Student: The target is a putative toxin-antitoxin system toxin component of the PIN family.

Its sequence: MKILFDANVIISGFVSQGYSFDVIKDAASKHEVYCTEYLLKETQKSLSTKFPLSREAINSIINTVKKQFIEGKTANTVEKISRDPKDDQILADAVTNDIDIIITGDKDLLELKNYKGIKIIMPKDYWKL

The starting minibinder: QDEEEEFLKLVAEYGDSKEAKEFKEDYETIKKAKKKGVPKSDLRIMLGVFVGFESSKGEKDGEEEKVDKLAEAFQKAVDELINQ

In silico complex, binder last:
């Protein structure tokens, strides 16, 4: 299956190395996990600005994402679906890359449940796939 | 130091295998980070990332045992390094 994690799930997983990290590791092993240029930039920006992390720790996370995830295309056309442009970009990127599942903790995205055939689930629901 | 010697011995035993080269490279990266004064908590993040996401693991028959041995020795060597 083609899976896209939102930036907060990636960050939470790699920094805490708890529950979300286990989901990301399993997904990368068993499925096709995508990362778009937009998502990678958002992830790197958040790691640099929101956490007291060394450059070396940030680089290990970003380099692993680049190496282990499939590089996806950032969508050029973004429909306004929500009140958050970042959520709209994630949805557009998911459509452009033929994503089957978005994994997120964002309540606004989760309320959509399904967007153009793309399932939107919490990390805990990954194990039901 | 003893764990580093055991790790490097195992790397040498596996020679030019991609897995051994990747673990060796990851070890040197963490070693350089420690020398630059990177905090222990960040070094542990780096350890977990490297152990969790080996590019060669799990997909190759016979390679799972090699990867497991390398990962165990790597983790012990890094734990020793962090605690110096």
């Amino acid at each position: 299956m083609k899976i896209l994690f939102d930036a907060n799930v990636i960050i939470s997983g790699f920094v805490s190395q708890g529950y979300s990290f286990d989901v990301i590791k399993d997904a990368a092993s068993k499925h096709e996990v995508y990362c778009t240029e937009y998502l990678l930039k958002e992830t790197q920006k958040s790691l640099s600005t929101k956490f007291p992390l060394s450059r070396e720790a940030i680089n290990s996370i970003i380099n692993t994402v680049k190496k282990q995830f499939i590089e996806g295309k950032t969508a050029n056309t973004v429909e306004k679906i929500s009140r958050d442009p970042k959520d709209d970009q994630i949805l557009a990127d998911a459509v452009t890359n033929d994503i089957d599942i978005i994994i997120t903790g964002d309540k606004d995205l989760l309320e959509l449940k399904n967007y153009k055939g793309i399932k939107i689930i919490m990390p805990k629901d990954y194990w039901k796939l | 130091q003893d764990e580093e010697e055991e790790f490097l011995k195992l790397v040498a035993e596996y020679g030019d295998s991609k897995e051994a080269k990747e673990f060796k490279e990851d070890y040197e990266t963490i070693k350089k980070a420690k020398k630059k004064g990177v905090p222990k908590s960040d070094l542990r993040i780096m350890l977990g990332v490297f152990v969790g996401f080996e590019s060669s693991k799990g997909e190759k028959d016979g390679e799972e045992e090699k990867v497991d041995k390398l990962a165990e020795a790597f983790q012990k060597a890094v734990d020793e390094l962090i605690n110096q």

Every structure and binding effect we discuss is computed, not measured.

Is putting aspartate in place of the binder's Glu22 and glutamate in place of its Asp42 neutral for binding?

Tutor: No, it's predicted to be very detrimental. The shorter Asp22, in helix 2, keeps the salt bridge to target Lys67. The longer Glu42, in helix 3, keeps the hydrogen bonds to target Ser54. Other contacts come and go, including a lost one between binder Ile45 and target Ile61, but none clearly explains the drop. The start remains our working design.

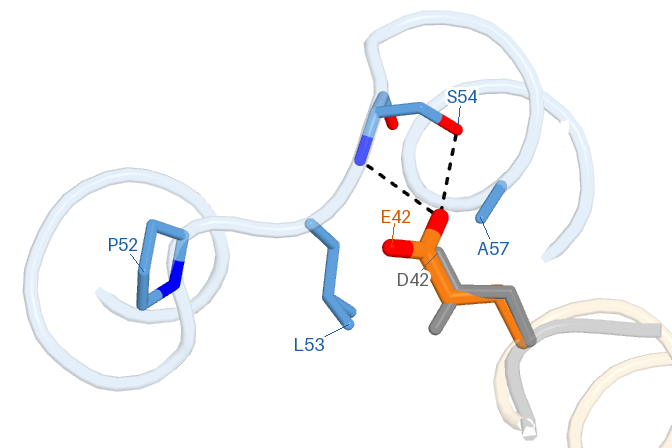
Glutamate (orange) in place of binder Asp42 (gray), with target Pro52, Leu53, Ser54 and Ala57 in blue. In every panel, a dashed line is a polar contact in that particular model; the text counts only contacts that most of the models share.

Student: Leucine in place of binder Phe53, alanine in place of Glu54 and arginine in place of Lys60: good idea or bad?

Tutor: Bad idea; predicted binding drops sharply, and no reliable complex emerges. Of these residues, only Phe53 has steady contacts in the working design, including the target's hydrophobic Phe14, Phe21 and Ile24. Still, the changes come together, so none can take the blame alone.

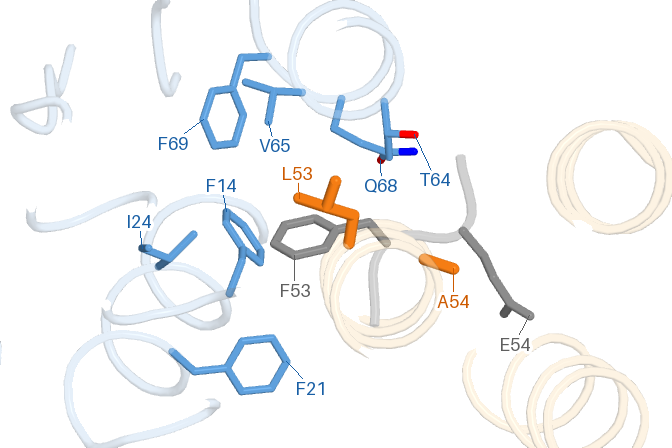
Leucine and alanine in place of binder Phe53 and Glu54, with target Phe14, Phe21 and Gln68.

Student: Is a candidate with glutamate in place of Asp42 and alanine in place of Ser56 predicted to bind more strongly?

Tutor: No, it appears to bind more weakly. Glu42 still hydrogen-bonds to target Ser54, and Ala56 grazes target Lys25 and Ser29, where serine has no steady contact. However, binder Glu22 loses its salt bridge and Ile45 leaves target Ile61, which may contribute.

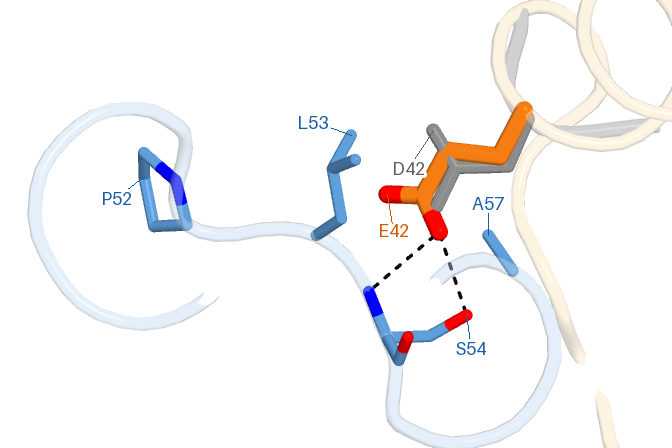
Glutamate in place of binder Asp42, with target Leu53, Ser54 and Ala57.

Student: Can I order a binder with leucine in place of both Arg44 and Phe50, and valine in place of Phe53, without losing binding?

Tutor: No, binding is expected to fall steeply, with no dependable pose. Binder Arg44 originally just brushes target Gln17, while Phe50 rests on target Ser60. Short, branched valine may reach Phe53's hydrophobic patch poorly and weaken helix 3.

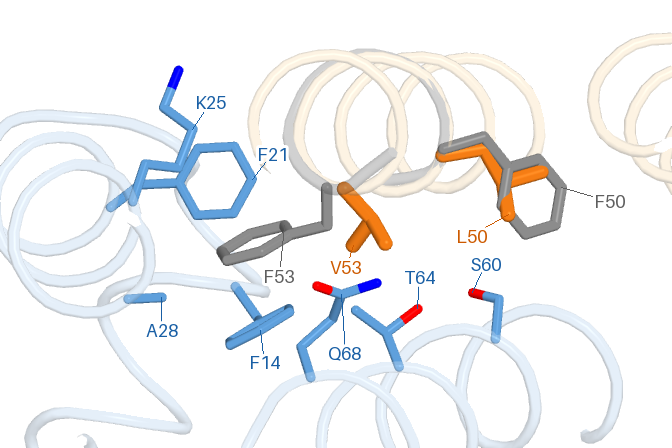
Valine and leucine in place of binder Phe53 and Phe50, overlaid on the earlier pose with target Phe14, Phe21 and Ser60.

Student: Could aspartate in place of binder Glu22, with arginine in place of Lys60, boost binding?

Tutor: No, it's predicted to reduce it. Arg60 gains only glancing contact with target Ala28 and Ser29, while Asp22 loses target Lys67. Shorter reach may matter, although aspartate keeps that bridge in the first candidate.

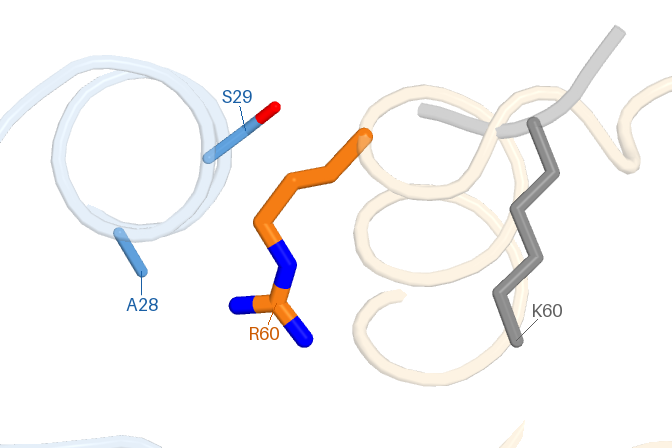
Arginine in place of binder Lys60, with target Ala28 and Ser29 and the old binder overlaid on the new pose.

Student: Is the interaction likely to be reinforced by histidine in place of binder Arg44 and glycine in place of Phe50?

Tutor: No, the prediction leaves it about as is, so the working design stays. Histidine skims target Gln17 just as arginine does. Glycine gives up the contact with target Ser60, suggesting that Phe50's ring is dispensable here.

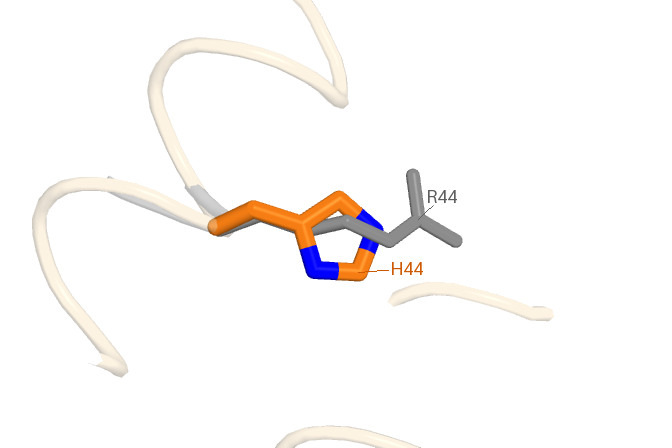
Histidine in place of binder Arg44, with no target residue near enough to draw.

Student: Is asparagine in place of binder Met46, with threonine in place of Phe50, neutral?

Tutor: No, it's computed to be strongly detrimental, and the binder's placement becomes uncertain. Met46 originally lies along target Glu56, Ala57 and Ser60. Shorter, polar asparagine may cover that surface poorly, and neither new residue favors a helix.

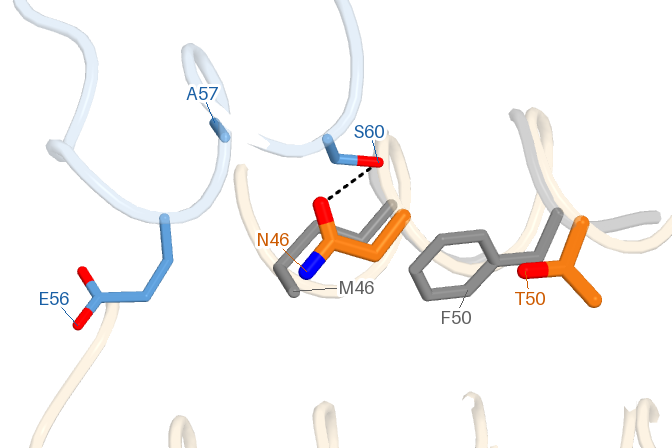
Asparagine and threonine in place of binder Met46 and Phe50, with target Glu56, Ala57 and Ser60.

Student: Methionine in place of binder Ile45 and valine in place of Gly48: good idea or bad?

Tutor: Bad idea; modelled binding plunges, leaving no trustworthy arrangement. In the working design, Ile45 touches target Ile61 and its backbone hydrogen-bonds to target Gln17. Gly48 sits just beside target Gln17 and Phe21, so valine may crowd them.

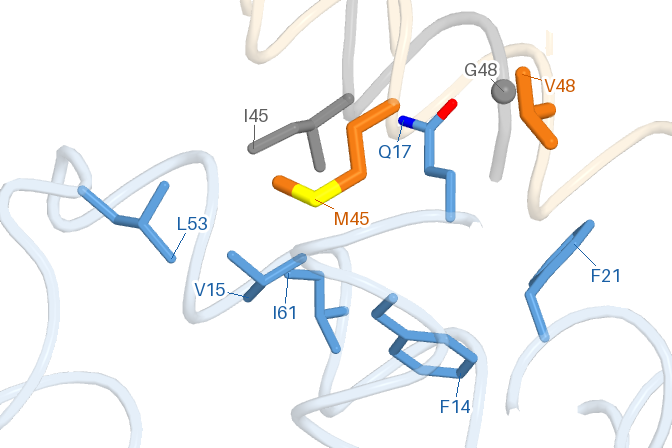
Methionine and valine in place of binder Ile45 and Gly48, with target Gln17, Phe21 and Ile61.

Student: Is a candidate with glutamate in place of Asp42 and leucine in place of Phe53 predicted to bind more strongly?

Tutor: No, far more weakly. Altering the partners of target Ser54 and the Phe14 patch at once may unsettle helix 3's fit, but the pose is too uncertain to tell.

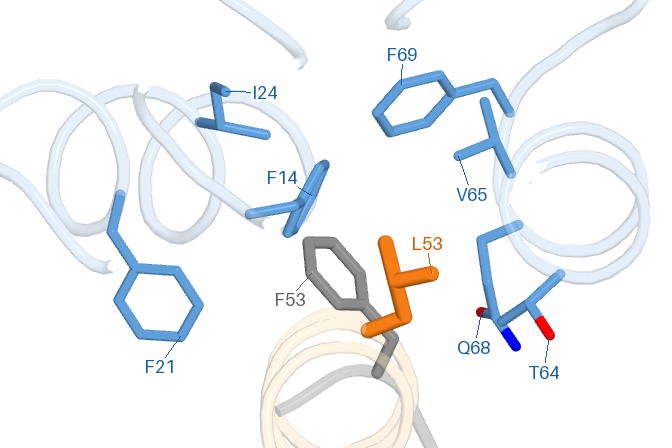
Leucine in place of binder Phe53, with target Phe14, Phe21 and Ile24.

Student: Can I safely order a binder with asparagine in place of Asp42, glutamate in place of Phe50 and aspartate in place of Glu54?

Tutor: No, expected binding drops heavily, without a credible complex. Asparagine removes the charge beside target Ser54, possibly weakening those hydrogen bonds. Glutamate adds charge where the ring meets target Ser60, and aspartate suits helices less well than Glu54, which has no steady partner. Their effects can't be separated.

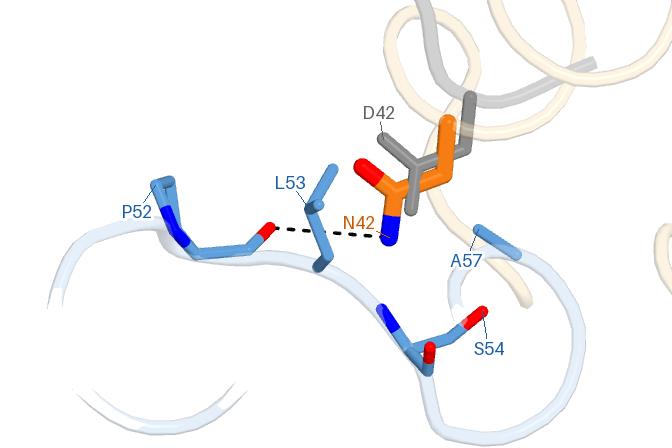
Asparagine in place of binder Asp42, with target Leu53, Ser54 and Ala57.

Student: Could methionine in place of binder Phe50 and leucine in place of Phe53 boost binding?

Tutor: Yes, they're predicted to boost it, and this becomes the working design. Met50 only grazes target Ser60 and Thr64. Binder Leu53 keeps target Phe14, Thr64 and Gln68, gives up Phe21, Ile24 and Lys25, and adds Phe69.

Elsewhere, binder Glu25 takes over the bridge to target Lys67 from Glu22, binder Lys36 meets target Glu56, and binder Ser56 hydrogen-bonds to the backbone of target Lys25. Since the same leucine appears in much poorer candidates that retain Phe50, flexible methionine one turn away may help it settle.

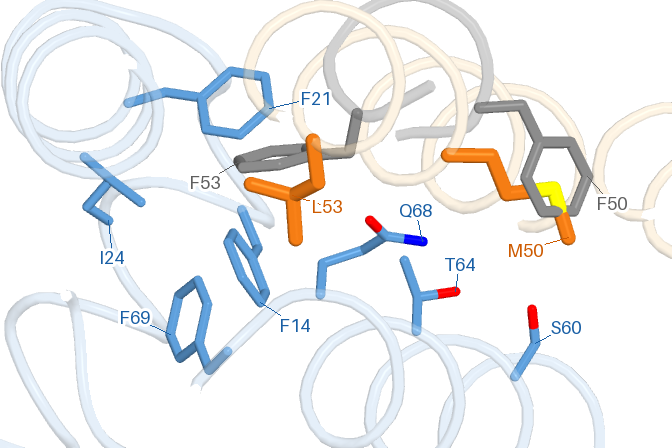
Leucine and methionine in place of binder Phe53 and Phe50, with target Phe14, Ser60, Thr64 and Phe69.

Student: Is the interaction likely to be reinforced by threonine in place of binder Asp42, tryptophan in place of Ile45 and leucine in place of Ser56?

Tutor: No, it's predicted to be badly undermined, with no settled pose. Threonine removes the carboxylate facing target Ser54, leucine lacks serine's hydroxyl for bonding to target Lys25, and tryptophan may be too bulky beside target Gln17.

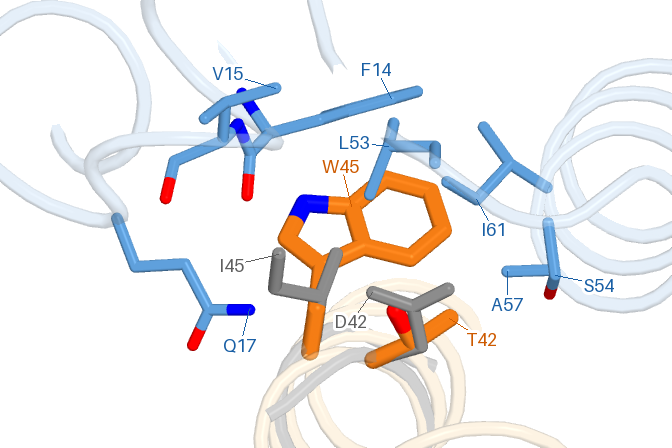
Tryptophan and threonine in place of binder Ile45 and Asp42, overlaid on the earlier pose with target Gln17, Ser54 and Ile61.

Student: Is alanine in place of binder Glu25, with tyrosine in place of Met46, neutral?

Tutor: No, it's highly detrimental in the prediction, which can't place the binder reliably. Alanine cannot form a salt bridge with target Lys67, and tyrosine's rigid ring may not fit where methionine lies against target Ala57 and Ser60.

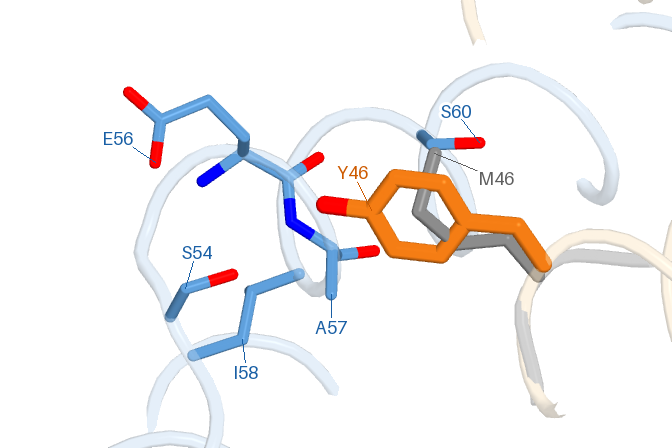
Tyrosine in place of binder Met46, overlaid on the earlier pose with target Glu56, Ala57 and Ser60.

Student: Tryptophan in place of binder Asp42 and glutamate in place of Ser56: good idea or bad?

Tutor: Bad idea; computed binding falls sharply, with no convincing complex. Tryptophan swaps the small acid bonded to target Ser54 for a large ring, while glutamate may crowd serine's spot against target Lys25, Ala28 and Ser29.

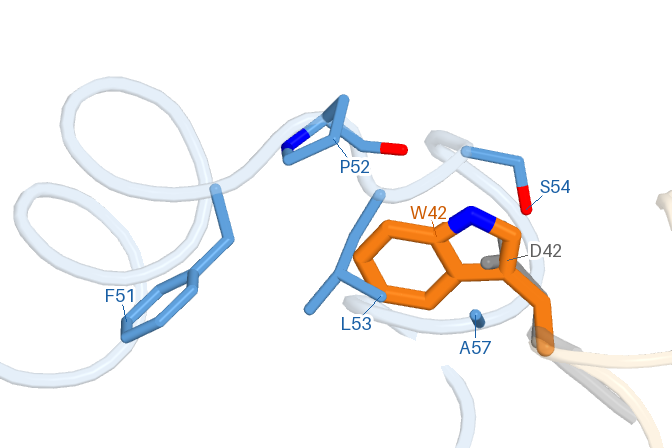
Tryptophan in place of binder Asp42, overlaid on the earlier pose with target Leu53, Ser54 and Ala57.

Student: Is a candidate with methionine in place of Glu22 and valine in place of Asp42 predicted to bind more strongly?

Tutor: No, much more weakly, and its position is unresolved. Glu22 now only brushes target Gln68, so the likelier culprit is valine, whose side chain cannot hydrogen-bond to target Ser54.

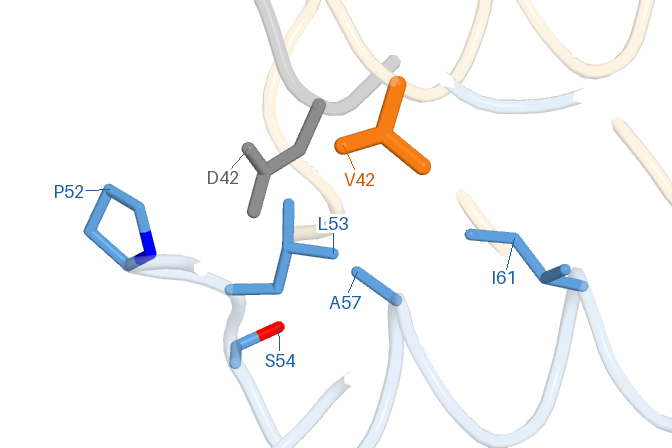
Valine in place of binder Asp42, with target Leu53, Ser54 and Ala57.

Student: Can I order a binder with glutamate in place of Asp42, and alanine in place of both Glu54 and Ser56, without losing binding?

Tutor: Yes, binding is expected to improve, and these changes join the working design. Glu42 preserves the hydrogen bonds to target Ser54 and now also nestles against it. Ala54 skims target Gln68 as glutamate does. Ala56 loses the hydrogen bond but stays against target Lys25, Ala28 and Ser29.

The contacts hardly explain the gain, though the alanines may stabilize helix 3. Glu42 with Ala56 does worse on the starting design, so context appears to matter.

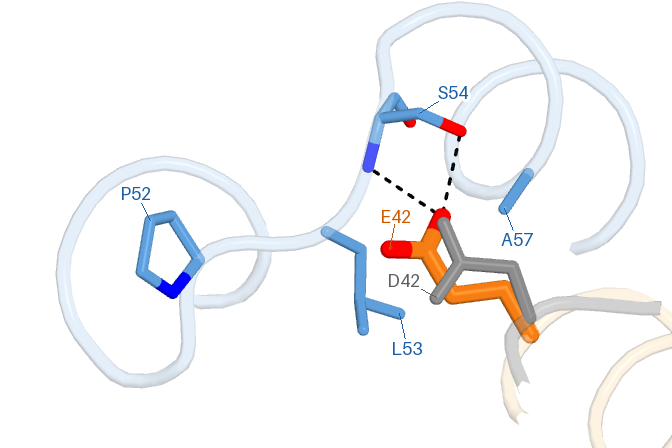
Glutamate in place of binder Asp42, with target Pro52, Leu53, Ser54 and Ala57.

Student: Which design is best overall?

Tutor: That one, predicted to bind far better than the start, with a confidently modelled interface. It carries Glu42, Met50, Leu53, Ala54 and Ala56.

Its sequence: QDEEEEFLKLVAEYGDSKEAKEFKEDYETIKKAKKKGVPKSELRIMLGVMVGLASAKGEKDGEEEKVDKLAEAFQKAVDELINQ

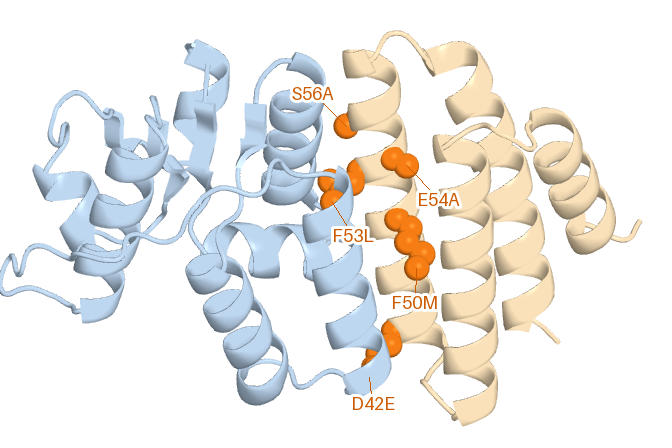
The final complex, with the target pale blue, the binder pale orange and the changed side chains as orange spheres.

Student: What does this target want from a binder?

Tutor: The predictions favor an interface carried by binder helix 3, with an acid at position 42 hydrogen-bonding to target Ser54. A hydrophobic stripe follows: Ile45 on target Val15, Met46 on target Ala57 and Ser60, and the unvaried Val49 and Leu53's smaller side chain on target Phe14 and Thr64. That leucine is favored only alongside Met50. They also favor a small residue at binder position 56 and a helix 2 acid facing target Lys67, a role Asp26 fills in the final design.

They disfavor candidates that remove the acid at 42, replace Ile45 or Met46, or add bulk at 48 or 56. All of these changes come in combinations, so each preference is an inference that may depend on its neighbors.